Target, a putative CheW protein from an unclassified Anaeromyxobacter: MSAKETRAADPAATDEGSEAILRERARELALAREEERADVRVILPFEVAGDRYAVEVVRVHQVLDASRVHPLLGAPRGVIGAIVGRTRPVPVLDLRSLLGLEGGGLSDLQRVVVVDDEGDLFGLAVERVGRRVEVPLSDLRAPEAGPFAWVTPDRCAVLDPSRLGAARERS

Starting minibinder: MSEEERRELRRSLRSFVKIFKRFMKRFGEDKMNPEALESLVEFIRKFLDEEEAKEFVREFLEQ

A model of the two together, with the target as the first chain:
């Protein structure tokens, strides 16, 4: 006569303690991942004139096709025109002109990155926009000069939108 | 359009004027030439009614 099933050796019963340990370890890994995320910056890279630039994603309002730009004929060099985002008109600037770079033609500009500077929106016309990238804070270096917040290890200069309008500094 | 949407539109127009003039100054111009102004009016009329577009242009010129 078979007395009874095995007990105390049931894998499910002994695994309750193991599951608690695994849950605690999973929680610890999730917390560590959040800390790593807090220690990074997320940037949107883009290109003009053969060089790589970026802006923090938190400063990006929208990315639009340059075909949507309404050219403002007769505007000063560097002011391409205007574009409508969702509900707002936004001036569009040639980033090459803002940075003092030798520019190609307007047909090279394929995208507009609309940036937010404390509620002031303006568009940066660029040649190409890449995928967003996470960069550890420890990897970011101070720029030597210009309207940049940081430089990445792979030589991407991260723009500070507040420094692109020089007249702002007058006070 | 709701009252909140109208308020936001007006804020957006003021912001547009402020930013546009700032960059015109950056590039050495204090005034928009007539051709550029005409282009701007044409742009604005695509998205705003005629009265709003006229008021926008007046605020732009008077600042």
């Amino acid at each position: 006569m078979s007395a009874k099933e095995t007990r105390a050796a049931d894998p499910a019963a002994t695994d309750e303690g193991s599951e608690a340990i695994l849950r605690e370890r999973a929680r610890e890994l999730a917390l560590a991942r959040e800390e790593e995320r807090a220690d990074v910056r997320v940037i949107l890279p883009f290109e003009v004139a053969g060089d790589r630039y970026a802006v923090e994603v938190v400063r990006v309002h929208q990315v639009l096709d340059a075909s949507r730009v309404h050219p403002l004929l007769g505007a000063p060099r560097g002011v391409i025109g205007a574009i409508v985002g969702r509900t707002r008109p936004v001036p569009v600037l040639d980033l090459r002109s803002l940075l003092g770079l030798e520019g190609g033609g307007l047909s090279d500009l394929q995208r507009v990155v609309v940036v937010d500077d404390e509620g002031d929106l303006f568009g940066l016309a660029v040649e190409r926009v890449g995928r967003r990238v996470e960069v550890p804070l420890s990897d970011l270096r101070a720029p030597e000069a210009g309207p940049f917040a940081w430089v990445t290890p792979d030589r991407c200069a991260v723009l500070d939108p507040s420094r692109l309008g020089a007249a702002r500094e007058r006070s | 359009m709701s009252e909140e949407e109208r308020r936001e539109l007006r804020r957006s127009l003021r912001s547009f004027v402020k930013i546009f003039k700032r960059f015109m100054k950056r590039f050495g111009e204090d005034k928009m030439n007539p051709e550029a102004l005409e282009s701007l009016v044409e742009f604005i009329r695509k998205f705003l009614d005629e009265e709003e577009a006229k008021e926008f242009v007046r605020e732009f010129l008077e600042q």

All structures and binding effects described here came from computation, with nothing measured.

## Candidate 1: F16K, R22Q

With F16K and R22Q in the binder's first helix, predicted affinity fell far below that of the starting design, which remained the reference. F16 had rested on target A82, P89, V90 and P91, and R22 against target G165. The variant could not be placed reliably. Putting a charged lysine on that nonpolar patch was the likelier problem, though the substitutions were not separated.

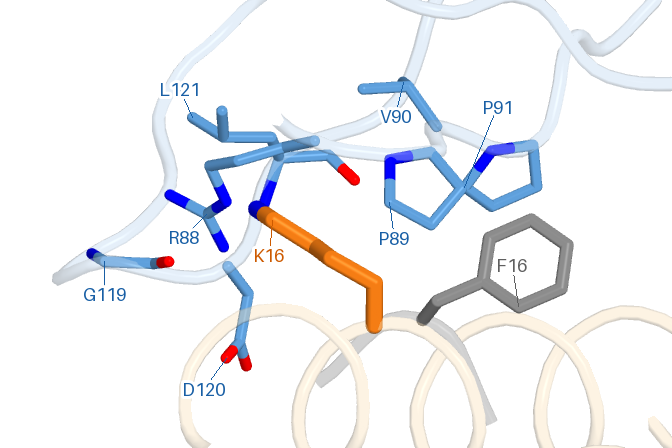
F16K laid onto the earlier pose near target P89, V90 and P91, with the old side chain gray, the new one orange and target residues blue. In every panel, a dashed line is a polar contact in that particular model; the discussion ignores those that don't recur across predictions.

## Candidate 2: F23N, I44T

The pair F23N and I44T came out behind in the prediction and was dropped. In helix 1, F23 had covered target L93, L98, F122, L164 and G165. Asparagine instead touched target V79 and hydrogen-bonded to the backbone of R77, probably a poor trade for that hydrophobic contact. Position 44, in helix 2, made no lasting target contact with either residue.

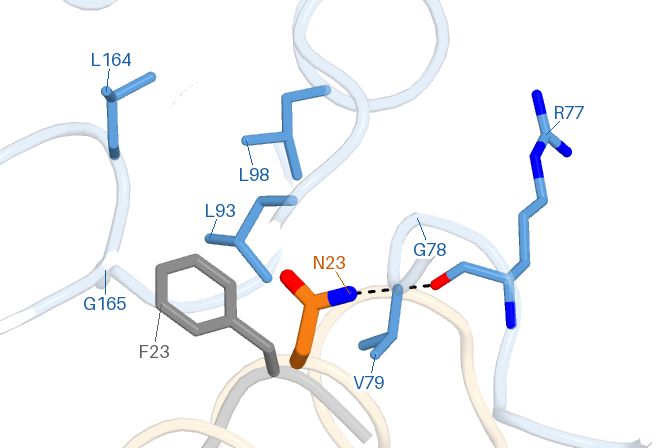
F23N with target R77, V79, L93 and L98.

## Candidate 3: F27N, K46M

Combining F27N with K46M scored below the reference, so neither was kept. Binder F27 had spanned target R77, G78, V79, S97 and L98, whereas asparagine reached only R77, bonding to its backbone. In helix 2, M46 gained packing on target H70 and V84, but the pose shifted and binder F23 lost target F122. The broad aromatic ring may have been holding the end of helix 1 in place.

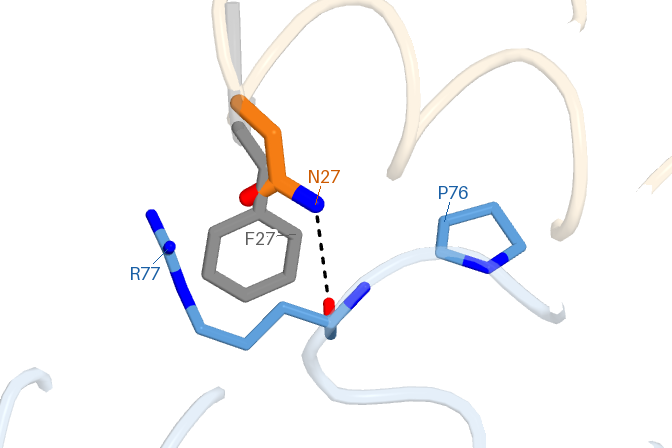
F27N near target P76 and R77, with the old binder laid onto the new pose.

## Candidate 4: R22V, R26E, E42D

Predicted affinity was about unchanged by R22V, R26E and E42D, and the reference stayed. V22 still touched target G165 and added R168. E26 gave up the arginine's hydrogen bonds to the backbone of target L98 and L164, while the shorter D42 only grazed target H70. Those contacts appeared dispensable, unless the valine made up for them.

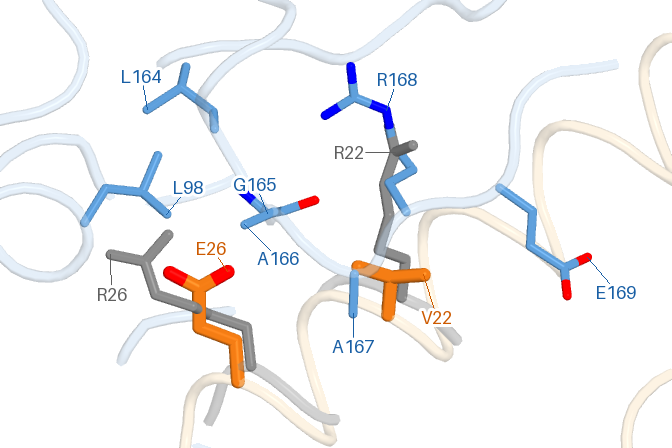
R22V and R26E beside target L98 and L164 through E169.

## Candidate 5: F16M, R26G, F27G

A candidate carrying F16M, R26G and F27G was less likely to bind, by the model, and was set aside. M16 held on to target P89 and P91 but not A82 or V90. The glycines removed nearly all the contacts of binder R26 and F27, including those with target L98. Since glycine also tends to destabilize helices, these two were plausible culprits.

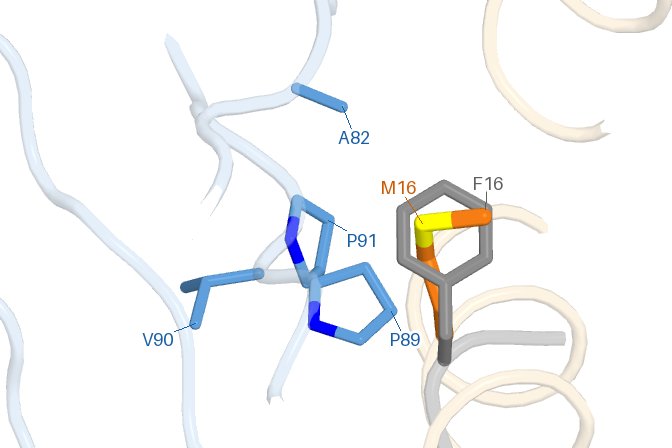
F16M with target A82, P89, V90 and P91.

## Candidate 6: F56L

On its own, F56L came out ahead in the prediction and became the reference. Neither residue at this helix 3 position made steady contact with the target. Elsewhere, binder F27 picked up target P76 and binder K46 settled against target H70, while some contacts of binder N33, A36 and S39 disappeared. The smaller side chain may have adjusted how the binder's helices fitted together, but the contacts did not explain the gain.

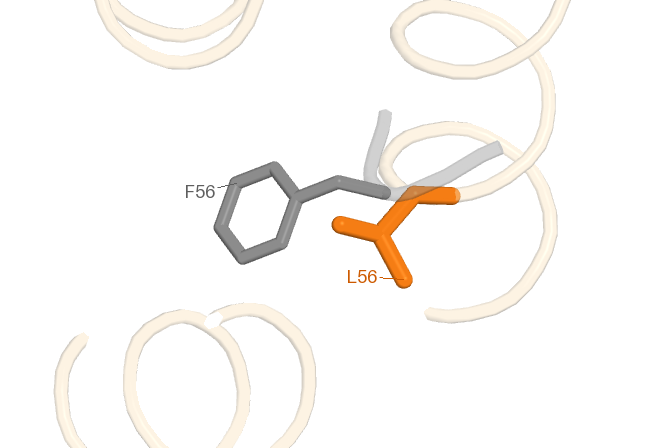
F56L, with no target residue close enough to be drawn.

## Candidate 7: F23V, E35Q

Predicted affinity decreased with F23V and E35Q, which were not retained. Valine kept target L93 and reached G78 and V79, but left L98, F122, L164 and G165. Binder F20 also moved off target P91 and gained P76, and binder R22 lost a salt bridge to target D120. Because Q35 touched target L73 just as the glutamate had, the rearrangement around position 23 looked more responsible.

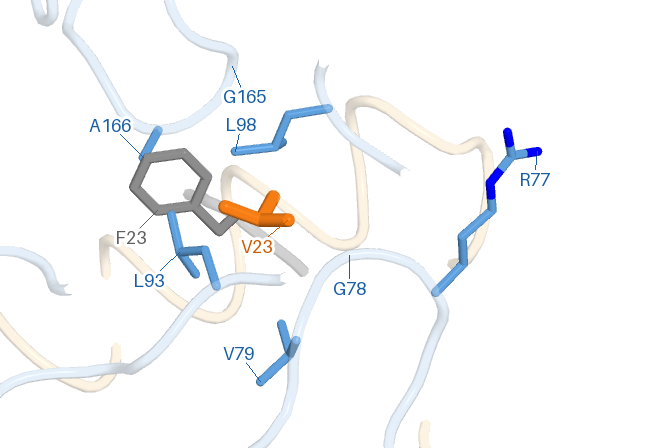
F23V among target G78, V79, L93 and L98.

## Candidate 8: S15D, L40A, F47H

Together, S15D, L40A and F47H scored far below the reference and were discarded. No dependable pose emerged. Binder S15 had made no steady target contact, L40 had only brushed target L72, and F47 had lain against target V84. Shrinking one hydrophobic residue in helix 2 and making another polar could have weakened both fold and interface, though no single cause could be identified.

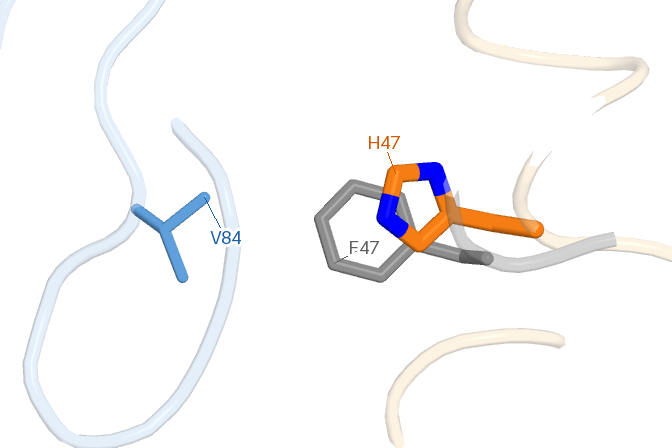
F47H laid onto the earlier pose beside target V84.

## Candidate 9: A36G, K46M

The substitutions A36G and K46M finished about level in the prediction, leaving the reference in place. Without its methyl group, binder position 36 barely reached the target loop from L73 to A75. M46 lay against target H70 as the lysine had, suggesting that this contact needed a long side chain more than a charge.

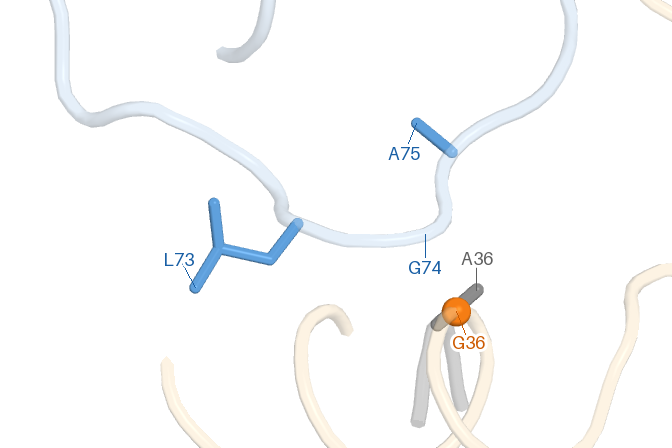
A36G next to target L73, G74 and A75.

## Candidate 10: F16G

F16G alone made the binder far less likely to bind, by the model, and was rejected. Glycine left target A82, V90 and P91 and scarcely touched P89. The pose shifted, with binder I19 moving from target P91 and D120 to R88. This single substitution showed how much position 16 mattered, probably as a hydrophobic anchor, although glycine may also have loosened the helix.

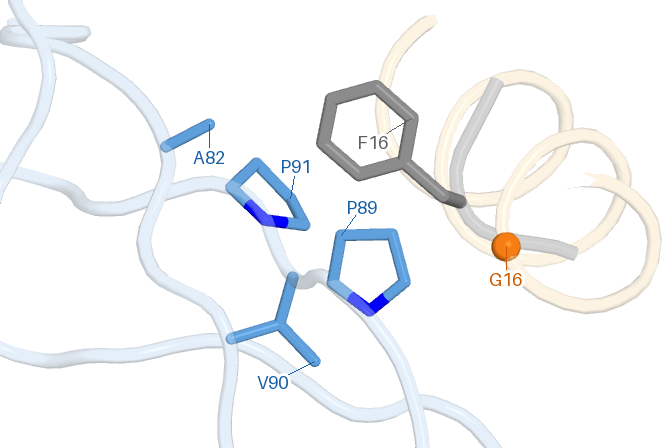
F16G opposite target A82, P89, V90 and P91.

## Candidate 11: S12D, F16M, K46M

Predicted affinity increased with S12D, F16M and K46M, and all were carried into the new reference. D12 lay against target R88 as serine had, now offering a complementary charge. M16 covered target P89, V90 and P91, so a flexible nonpolar chain could evidently replace the ring. M46 stayed on target H70, and binder F20 gained target G81. No substitution could be credited individually, but F16M now looked an unlikely explanation for candidate 5.

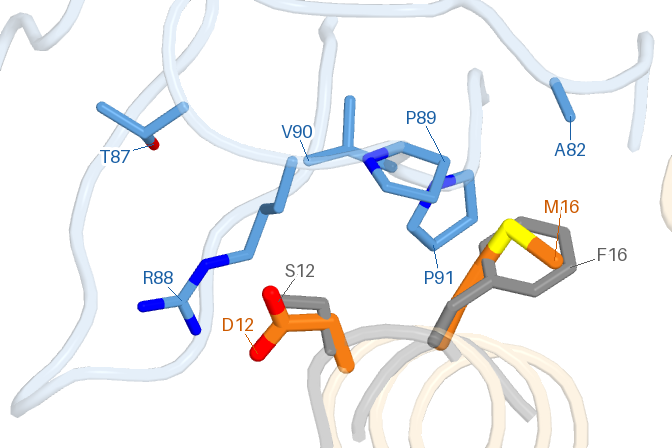
F16M and S12D with target A82 and T87 through P91.

## Candidate 12: F20I, F23V

Making F20I and F23V together gave a candidate that scored above the reference and replaced it. I20 kept target P91 but released L72, V79 and G81. V23 exchanged the phenylalanine's wider contacts for target G78, V79 and L93. Binder D12 now formed a salt bridge with target R88, and binder E29 bonded to the backbone of target R77.

F23V had come out behind in candidate 7, where F20 was still present. Shrinking both residues, a helical turn apart, may have let the helix seat better than shrinking only one. The other substitutions also differed, however, so this coupling remained an inference.

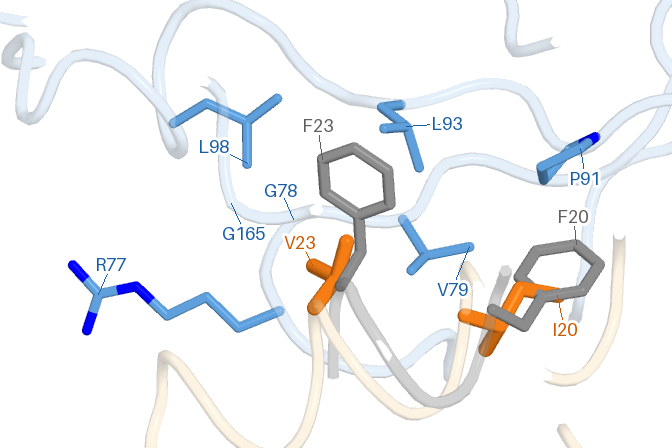
F23V and F20I near target G78, V79, P91 and L93.

## Candidate 13: E29Y

E29Y left predicted affinity essentially where it was and was not adopted. In the loop after helix 1, tyrosine preserved the contact with target P76 and the hydrogen bond to the R77 backbone, and added packing against R77. Neither the negative charge nor the extra ring surface seemed decisive here.

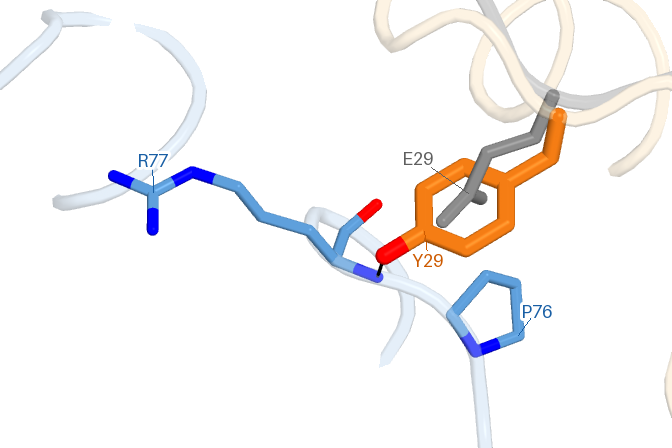
E29Y beside target P76 and R77.

## Candidate 14: I19V, E35Q

With I19V and E35Q, the binder was about as likely to bind as the reference, by the model, so neither was taken forward. Valine, one carbon smaller, still reached target P91, D120 and F122, and Q35 remained on target L73. This tolerance supported the idea that E35Q had mattered little in candidate 7.

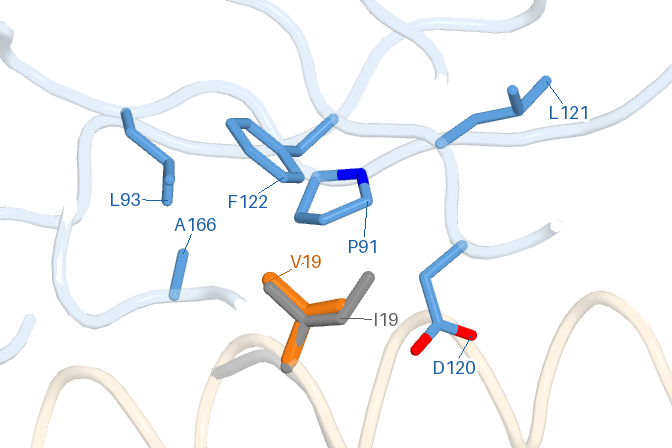
I19V with target P91, D120 and F122.

## Candidate 15: R22E, M32F

The candidate with R22E and M32F fell behind in the prediction, and the reference held. Binder R22 had formed a salt bridge with target D120 and touched A166; glutamate lost both and only skimmed G165. In the binder's loop, F32 met target P76 as methionine had. Repulsion from target D120 was a reasonable explanation, consistent with an uncharged valine being tolerated at position 22 in candidate 4, though M32F could have contributed.

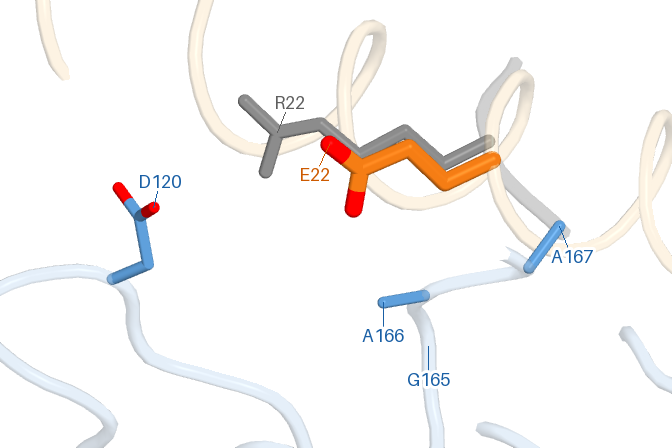
R22E near target D120, G165 and A166.

## Candidate 16: L9M, E29Y

L9M with E29Y scored about the same as the reference and was not kept. Near the start of helix 1, methionine maintained leucine's nonpolar contact with target P89. Y29 lay against target P76 and R77, this time without the backbone hydrogen bond, which suggested that the bond contributed little.

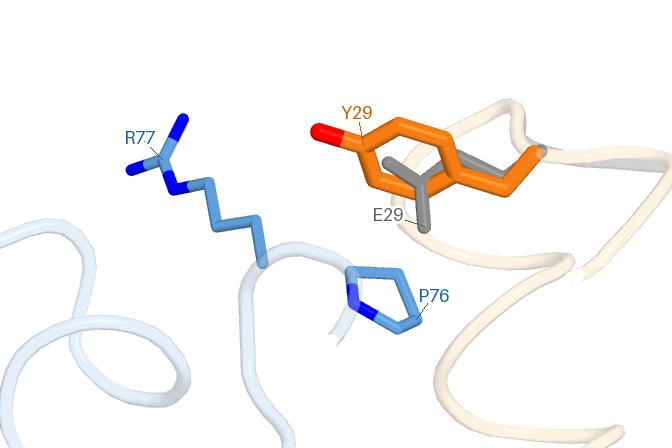
E29Y with target P76 and R77.

## Candidate 17: V41A, E62A

After V41A and E62A, predicted affinity was much the same, and the reference stood. These positions, in helices 2 and 3, had no steady target contact before or after. Alanine suits helices, which may be why the binder tolerated both.

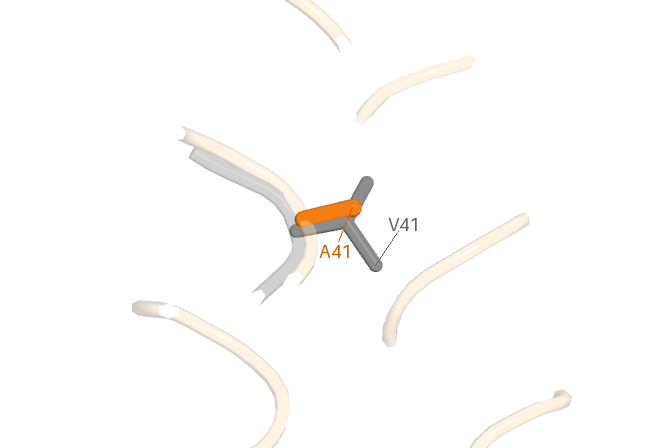
V41A, with no target residue near enough to be shown.

## What the predictions favored

The best design was candidate 12, which carried S12D, F16M, F20I, F23V, K46M and F56L. It had a confidently modelled interface and came out far ahead of the start in the prediction.

Final sequence: MSEEERRELRRDLRSMVKIIKRVMKRFGEDKMNPEALESLVEFIRMFLDEEEAKELVREFLEQ

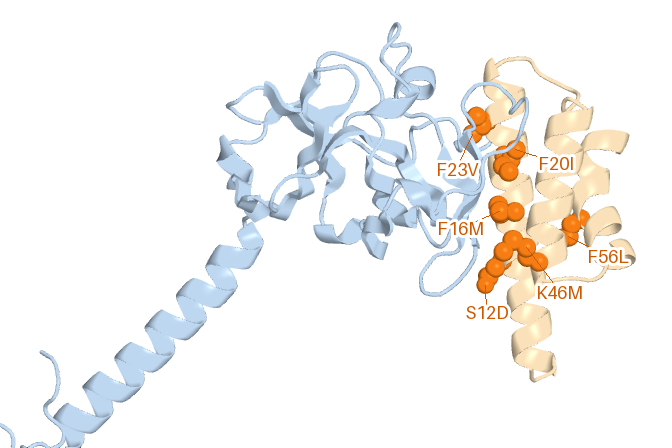
The whole final complex, with the target pale blue, the binder pale orange and the side chains that differ from the start as orange spheres.

The predictions favored a mostly nonpolar face on helix 1. Binder position 16 needed a substantial hydrophobic residue, phenylalanine or methionine, over target P89 to P91. Isoleucine or valine suited position 19 against target F122, and I20 with V23 worked as a pair over target P91, V79 and L93. F27 was best retained against target L98. In helix 2, binder F43 and F47 covered target V84 and P89, while A36 and S39 bonded to the target L73 backbone, although these roles were never tested singly.

Around that face, the model favored complementary charges, with binder D12 by target R88 and binder R22 by target D120. Binder positions 9, 29, 35 and 46 accepted the alternatives tried, and leucine was preferred at 56, away from the interface.

The clearest thing to avoid was glycine at binder position 16. With less certainty, since they came with other substitutions, the predictions also disfavored lysine at 16, asparagine at 23 or 27, glycine at 27, glutamate at 22, valine at 23 while F20 remained, and the combination of S15D, L40A and F47H.